Binder design against aminoglycoside N(6')-acetyltransferase type 1

The target was bacterial aminoglycoside N(6')-acetyltransferase type 1.

Target sequence: MKIEIRQARERDYFDWIEMRKRLWPEASFDELKDLLHLKKAKDFVCYFAEVDGKLAGFIEIALRPYANGCSSSPVAFVEGIWVDEAFQKQGVGRMLAAKAEEWTRSHGIKELGSDTRIESEQSIHAHKKWGFIETERVVYFRKDTS

Starting minibinder sequence: MTPNEYYQTTLMLLRKYGLGANADRLEDFMNKTPPEEINSEFMIHAIQQVIEILEEQLRDSTDPKYRKGLKKAIKDLKALHASMQ

Modelled complex:
């Protein structure tokens, strides 16, 4: 079994969208437009994981001005990470997270933030295995102003 | 034109210029997309992504016949895309 991490390219757009829909099944088709923008962004990167040449998962990392639980500004942040169920528990997520650390260091940044839902015990455990430290739990509020 | 007509025209242009593999990939993607999501705005962005894929293939290719097909498809797809704006 050979795990390879590579950067997403234009040829990957349809595969990228398909994987994003697995992570965010409620996402609208506006993601097609978002990917066109994100591919050009200097403060964003997407890496794919391949296992024996098959797409197994992806990670998206962006620079944020701030993130809860971090003290750096700007700070690198995992905007999304997904590993196909068929390839879970084989080190794919760990290698994607390690590539994100590498990208973070290449920008001179010393913190990589992430978040997950408090109900998602699997994701919480995975982050800890990838070397993240749980910092805080937050409640988000919204008031509609239309 | 309807979103389906834009989609079928895109497939036709790709196949016309010898880009059947690109047409097949787009067809697979569209078959997996819920029909209620496929409207004019969706097709505008999907065609733009096809154009960018072909532009990468053009940058990576050295075969003159393949490059000629790519250039023609890109030209016609850009015209199609512009007509949707």
């Amino acid at each position: 079994m050979k795990i390879e991490i590579r950067q997403a390219r234009e040829r990957d757009y349809f595969d990228w969208i398909e994987m994003r829909k697995r992570l965010w099944p409620e996402a609208s088709f506006d993601e097609l437009k978002d990917l066109l923008h994100l591919k050009k962004a200097k403060d964003f990167v997407c890496y794919f994981a391949e296992v024996d040449g098959k797409l197994a998962g992806f990670i998206e990392i962006a620079l944020r001005p701030y993130a809860n639980g971090c003290s750096s500004s700007p700070v690198a942040f995992v905007e999304g990470i997904w590993v196909d169920e068929a390839f879970q528990k084989q080190g794919v997520g760990r290698m994607l997270a390690a590539k994100a650390e590498e990208w973070t260091r290449s920008h001179g940044i010393k913190e990589l933030g992430s978040d997950t839902r408090i109900e998602s015990e699997q994701s919480i455990h995975a982050h800890k295995k990838w070397g993240f430290i749980e910092t805080e739990r937050v409640v988000y509020f919204r008031k509609d102003t239309s | 034109m309807t979103p389906n007509e834009y989609y079928q025209t895109t497939l036709m242009l790709l196949r016309k210029y010898g880009l059947g593999a690109n047409a097949d990939r787009l067809e697979d993607f569209m078959n997996k997309t819920p029909p209620e999501e496929i409207n004019s705005e969706f097709m505008i962005h999907a065609i733009q992504q096809v154009i960018e894929i072909l532009e990468e293939q053009l940058r990576d290719s050295t075969d003159p016949k393949y490059r000629k097909g790519l250039k023609k498809a890109i030209k016609d797809l850009k015209a199609l895309h512009a007509s949707m704006q």

All structures and outcomes described here were predicted rather than measured, and real binding may differ.

The first candidate carried A46M, in the binder's third helix, where alanine only grazed the target's Phe14 and Leu32. It ranked higher than the starting design and became the current lead. Met46 lay against the target's Tyr13 and Phe14, while the binder's Val50 lost contact with Phe14. A longer, flexible nonpolar side chain probably reached aromatic surface that a methyl group could not cover.

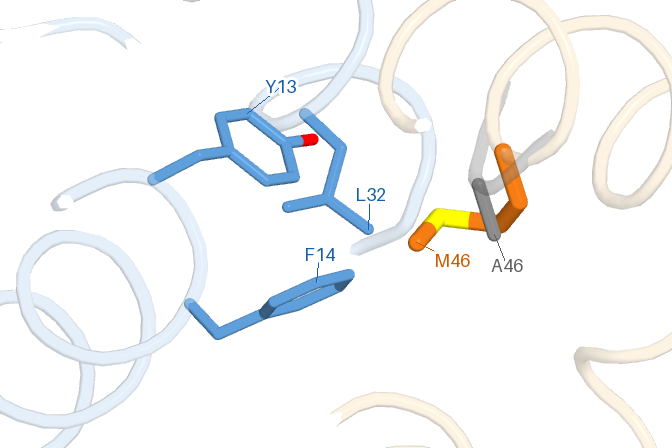
A46M, with the old side chain in gray, the new one in orange and the target's Tyr13, Phe14 and Leu32 in blue. These views use one predicted model apiece and draw its polar contacts as dashes; the description keeps to bonds found in a majority of the models.

T33V changed a threonine in the loop between the binder's second and third helices that had no consistent contact with the target. The mutation was computed to be favorable and joined A46M in the current lead. Val33 met the target's Phe29, as did the binder's own Phe29 and Pro34, while the binder's Glu41 and His45 left that ring. Exchanging a hydroxyl for a methyl keeps the branched shape and likely made the loop a better nonpolar partner for it.

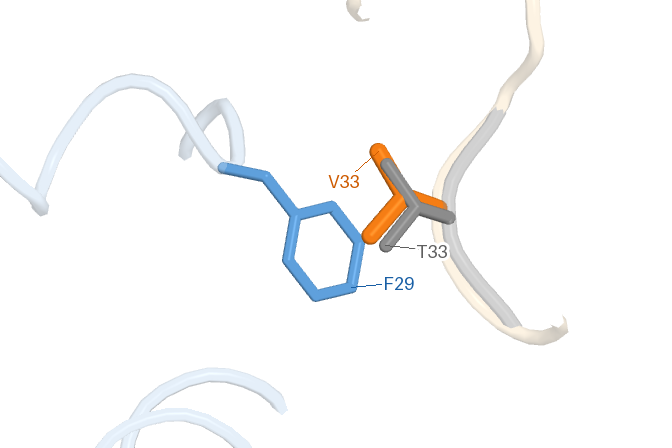
T33V beside the target's Phe29.

Q49A shortened a third-helix glutamine that, in the current lead, hydrogen bonded to the target's Glu10 and Lys39 and rested against its Tyr13 and Leu36. This candidate ranked far higher, and the mutation was kept. Ala49 sat against the target's Tyr13 and Leu32. Elsewhere, the binder's Glu37 gained a hydrogen bond to the target's Ser28, and its His45 gained one to the target's Asp30. The small side chain may have let the helix settle into a better fit, worth more than the glutamine's own hydrogen bonds.

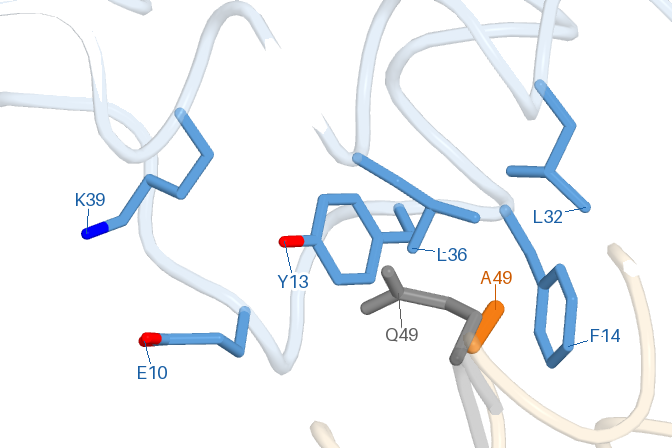
Q49A among the target's Glu10, Tyr13, Phe14, Leu32, Leu36 and Lys39.

E37L replaced the binder's loop glutamate, which touched the target's Ser28 and Phe29 and hydrogen bonded to Ser28 and the Phe29 backbone. It ranked lower than the current lead and was dropped. Leu37 only brushed the target's Ser28, Phe29 and Asp30, and the bond from the binder's His45 to Asp30 disappeared. Leucine cannot accept hydrogen bonds through its side chain, which probably cost the loop its hold on this polar spot.

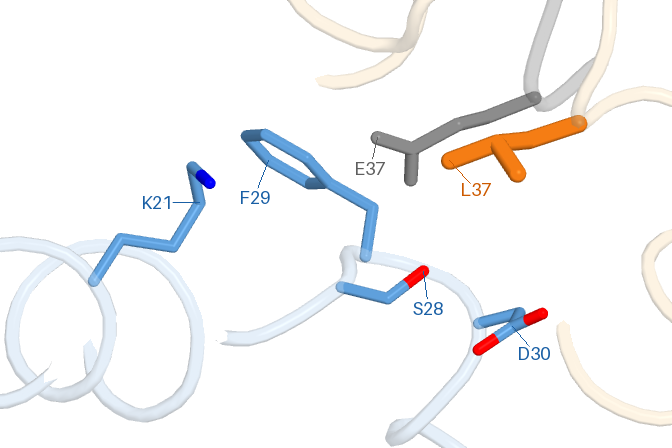
E37L near the target's Lys21, Ser28, Phe29 and Asp30.

F29E put an acid in place of the binder's second-helix phenylalanine, which nestled among the target's Phe14, Ile17, Glu18 and Phe29. The change was computed to be strongly unfavorable and was discarded. The binder could no longer be placed reliably, so there were no new contacts to interpret. Removing a ring from a largely nonpolar site and bringing negative charge toward the target's Glu18 could both have contributed.

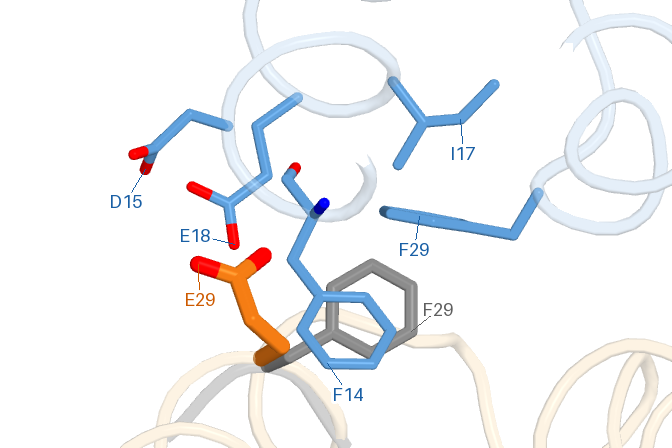
F29E overlaid on the earlier design's pose, with the target's Phe14, Asp15, Ile17, Glu18 and Phe29.

F29A cut the same binder ring, with its contacts to the target's Phe14, Ile17, Glu18 and Phe29, back to a methyl group. The candidate ranked far lower and was set aside. Its position on the target was again uncertain. Since alanine adds no charge, losing the large nonpolar side chain appeared to be enough to undermine the modelled interface.

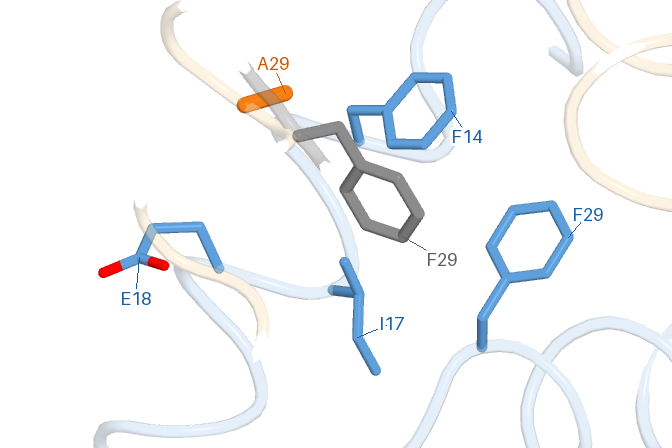
F29A with the target's Phe14, Ile17, Glu18 and Phe29.

R25W altered an arginine in the binder's second helix that lay along the target's Phe14 and formed salt bridges with its Asp15 and Glu18. This was computed to be highly unfavorable, and the current lead stood. No dependable binding arrangement emerged. Tryptophan offers a broad surface to an aromatic neighbor, but it has no positive charge to pair with the acids, a plausible cause of the decline.

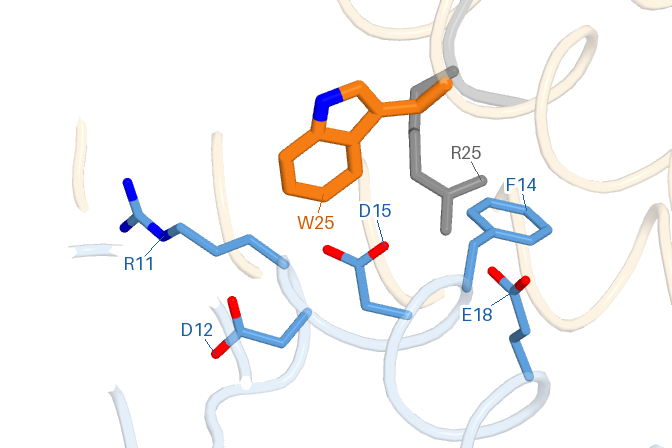
R25W near the target's Arg11, Asp12, Phe14, Asp15 and Glu18.

V33W enlarged the binder's loop valine, whose contact was with the target's Phe29. It ranked far below the current lead and was not kept. Trp33 reached the target's Ile17, Lys21, Phe29 and Leu32, but the binder's Phe29 lost contact with the target's Phe29, and the binder's Lys32 lost its salt bridge to Glu18. The bulky indole seems to have won its broader contact by displacing neighbors that fitted better.

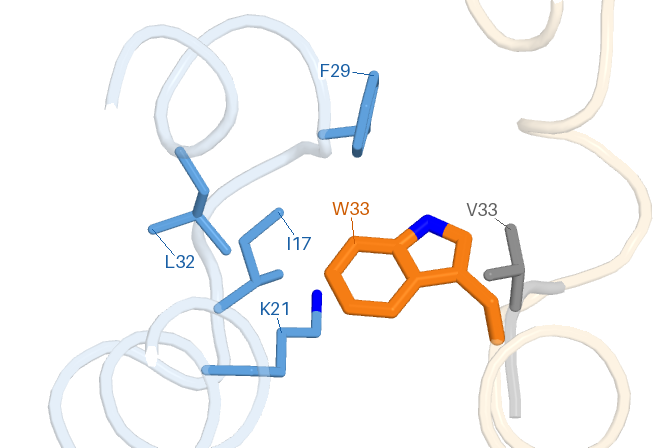
V33W with the target's Ile17, Lys21, Phe29 and Leu32.

V33P placed proline at the same loop position, where valine leaned on the target's Phe29. The mutation was computed to be unfavorable, so valine stayed. Pro33 made no lasting target contact. Although the binder's Pro35 now touched the target's Phe29, the binder's Phe29 lost that contact and its Glu37 came away from the target's Ser28. Proline's restricted backbone probably reshaped the loop, so being compact and nonpolar was not sufficient.

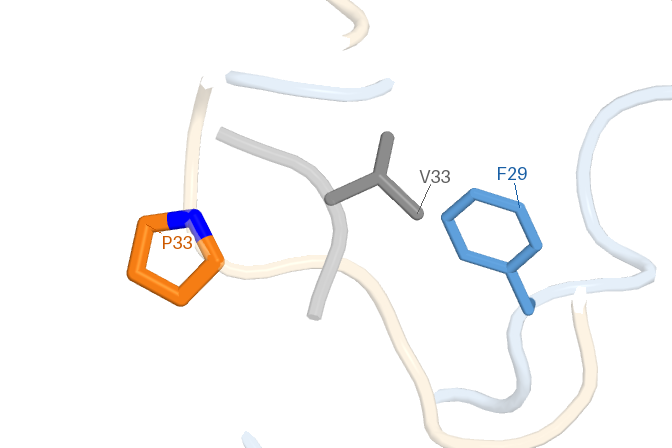
V33P beside the target's Phe29.

R25M exchanged the binder arginine that touched the target's Phe14 and paired with its Asp15 and Glu18 for methionine. The resulting candidate ranked much lower and was dropped. The prediction did not settle on a trustworthy complex. Methionine retains a long, flexible chain, which suggested that the missing charged group, more than added bulk, was the trouble at this position.

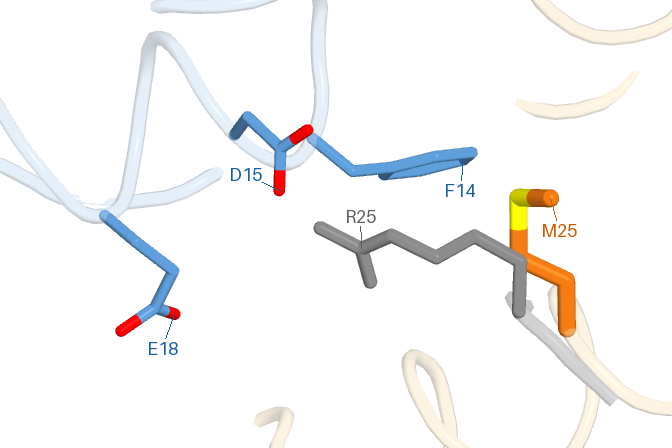
R25M with the target's Phe14, Asp15 and Glu18.

R25Y offered tyrosine to the same site, where the binder's arginine spanned the target's Phe14, Asp15 and Glu18. It was computed to be strongly unfavorable, and arginine remained. The binder's placement was unreliable here too. A ring with a hydrogen-bonding hydroxyl apparently could not stand in for a cation beside these acids.

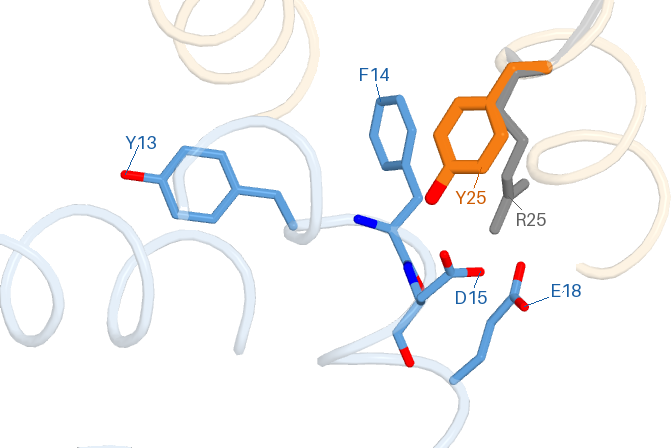
R25Y overlaid on the earlier design's pose, with the target's Tyr13, Phe14, Asp15 and Glu18.

I53G removed a side chain in the binder's third helix that rested on the target's Arg11 and Phe14. The ranking was about unchanged, and the mutation was not adopted. Gly53 made only faint contact with the target's Glu10 and Arg11, while the binder's Met46 and Ala49 picked up contact with Phe14. Those neighbors may have compensated for the isoleucine, even though glycine generally makes helices less stable.

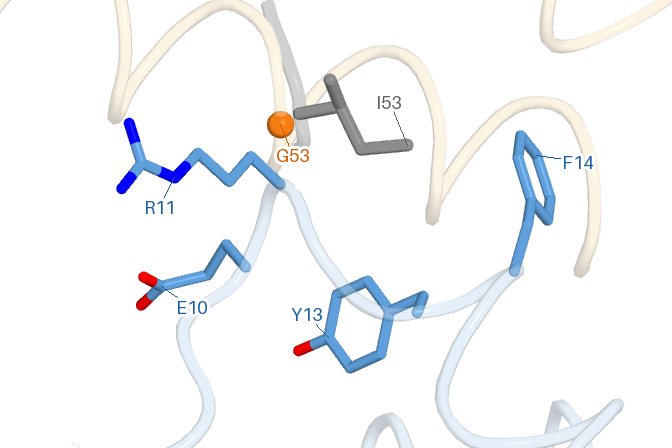
I53G near the target's Glu10, Arg11, Tyr13 and Phe14.

E56W replaced a glutamate farther along the binder's third helix. It had formed a salt bridge with the target's Arg9 and a hydrogen bond to the Arg11 backbone, while lying close to the like-charged Glu10. The candidate ranked lower, leaving the current lead in place. Trp56 touched the target's Glu10 and Arg11 without those polar bonds, and salt bridges from the binder's Glu52 to Lys40 and its Asp60 to Arg9 also vanished. Any relief of repulsion was probably outweighed by damage to this charged network.

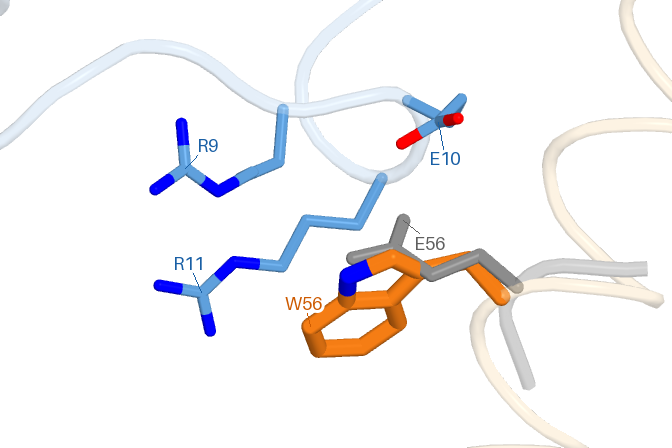
E56W with the target's Arg9, Glu10 and Arg11.

E37Y returned to the binder's loop glutamate, hydrogen bonded to the target's Ser28 and the backbone of its Phe29. Tyrosine was computed to be unfavorable and was not retained. It touched both target residues but bonded to neither, and the binder's Phe42 and His45 lost their interactions with the target's Asp30. As with leucine, surface contact seemed a poor substitute for a well-placed carboxylate.

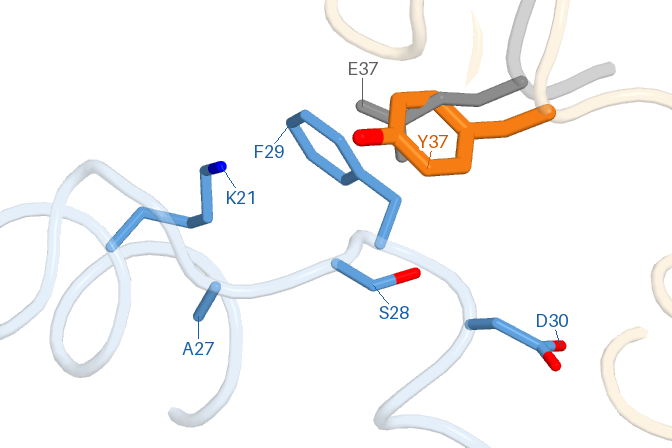
E37Y near the target's Lys21, Ala27, Ser28, Phe29 and Asp30.

F29W enlarged the binder ring seated among the target's Phe14, Ile17, Glu18 and Phe29. This candidate ranked about level with the current lead, which kept phenylalanine. Trp29 preserved all those contacts and added a hydrogen bond to the target's Phe14 backbone, although the binder's Glu37 lost its bond to Ser28. The site appeared to accept either large hydrophobic aromatic, with no net reward for the extra size.

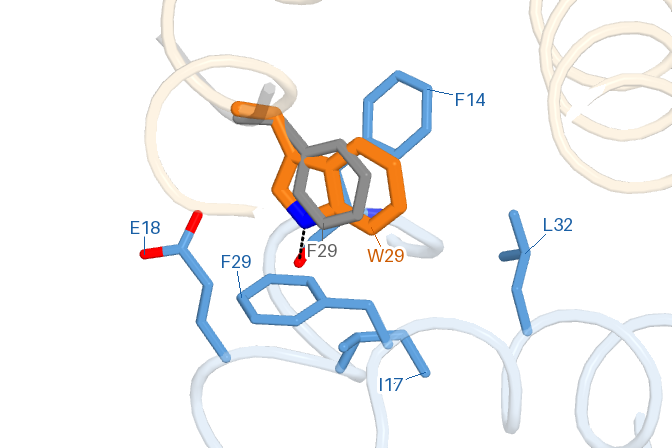
F29W with the target's Phe14, Ile17, Glu18, Phe29 and Leu32.

F29H tried histidine in place of the binder phenylalanine that linked the target's Phe14, Ile17, Glu18 and Phe29. It ranked far lower and was discarded. His29 touched only Phe14, and the binder's Arg25 lost both its contact with Phe14 and its salt bridge to Glu18. A smaller, more polar ring probably could not fill the site or keep the second helix seated, so aromatic character alone did not seem enough.

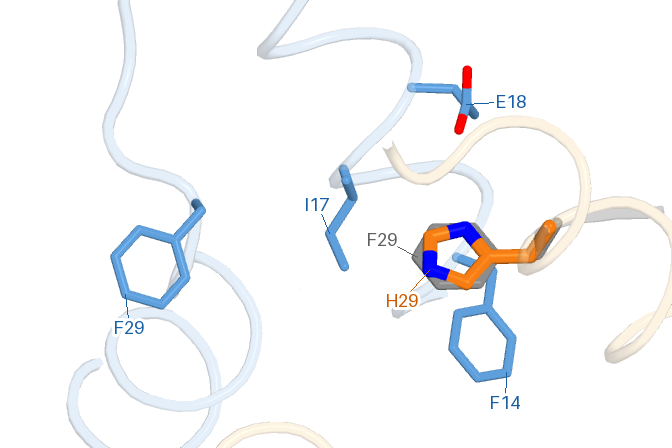
F29H with the target's Phe14, Ile17, Glu18 and Phe29.

F42L changed a phenylalanine early in the binder's third helix that lay against the target's Phe29 and Asp30. The effect was computed to be roughly neutral, and the mutation was not carried forward. Leu42 gave up that packing but hydrogen bonded through its backbone to the target's Asp30, and the binder's Glu37 lost its bond to Ser28. The contacts did not clearly explain the tie, but this ring appeared replaceable.

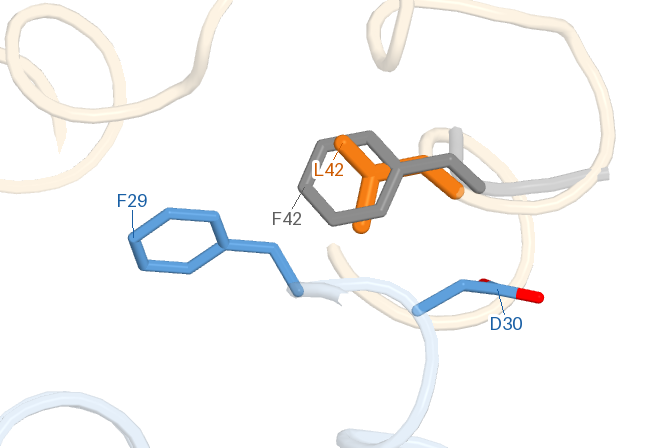
F42L beside the target's Phe29 and Asp30.

K32L replaced a lysine in the binder's second helix that touched the target's Glu18 and formed a salt bridge with it. The candidate ranked about the same, so the current lead held. Leu32 of the binder lay against the target's Glu18 and Phe29, and the binder's Glu41 gained a salt bridge to the target's Lys33. These gains may have offset the lost ion pair, particularly with the binder's Arg25 still available to Glu18.

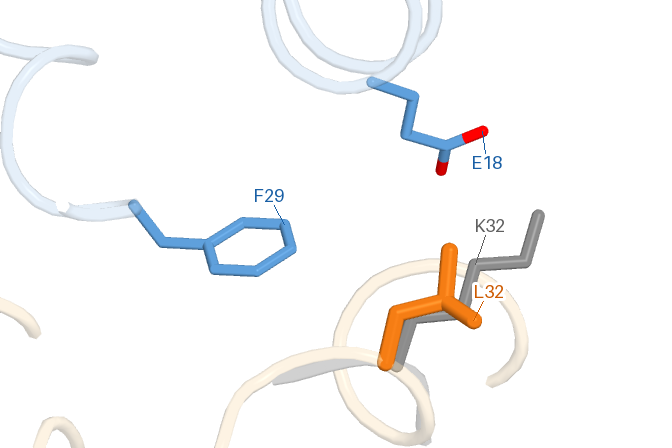
K32L with the target's Glu18 and Phe29.

E37R reversed the charge of the binder glutamate that bonded to the target's Ser28 and Phe29 backbone. The mutation was computed to be highly unfavorable and was dropped. Arg37 only skimmed the target's Ser28, and the binder's Phe29 and Lys32 both lost packing against Glu18. Like leucine and tyrosine, arginine did not reproduce the carboxylate's bonds. Its positive charge near the target's Lys21 may explain the steeper decline.

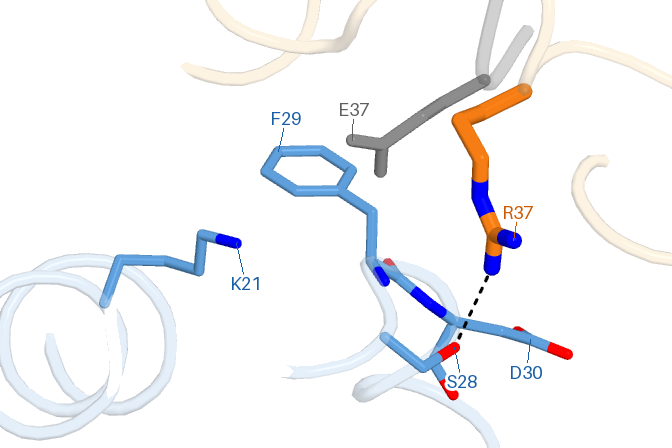
E37R near the target's Lys21, Ser28, Phe29 and Asp30.

The best design overall was A46M+T33V+Q49A, which ranked far higher than the starting design and had a confidently predicted interface.

Final sequence: MTPNEYYQTTLMLLRKYGLGANADRLEDFMNKVPPEEINSEFMIHMIQAVIEILEEQLRDSTDPKYRKGLKKAIKDLKALHASMQ

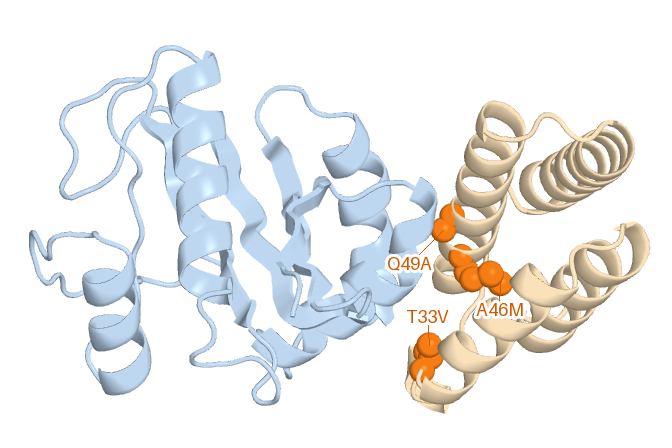
The final complex, with the target in pale blue, the binder in pale orange and side chains that differ from the start as orange spheres.

The predictions favored a binder that covered the target's nonpolar surface around Tyr13, Phe14, Ile17, Phe29 and Leu32 while satisfying the polar groups bordering it. In the binder's second helix, position 29 needed a large hydrophobic aromatic, either phenylalanine or tryptophan, and position 25 favored arginine facing the target's Asp15 and Glu18. The following loop did best with valine at 33, against the target's Phe29, and glutamate at 37, bonding to the target's Ser28 and Phe29 backbone.

In the binder's third helix, the predictions favored a small alanine at 49, the largest single gain, and glutamate at 56 toward the target's Arg9. Methionine was preferred to alanine at 46, although it was not a steady contact in the final model, leaving its role uncertain. Binder positions 32, 42 and 53 each tolerated the substitution tried. The predictions argued against small or polar residues at binder position 29, neutral ones at 25, tryptophan or proline at 33, and replacing the acids at 37 and 56, especially with a positive charge at 37.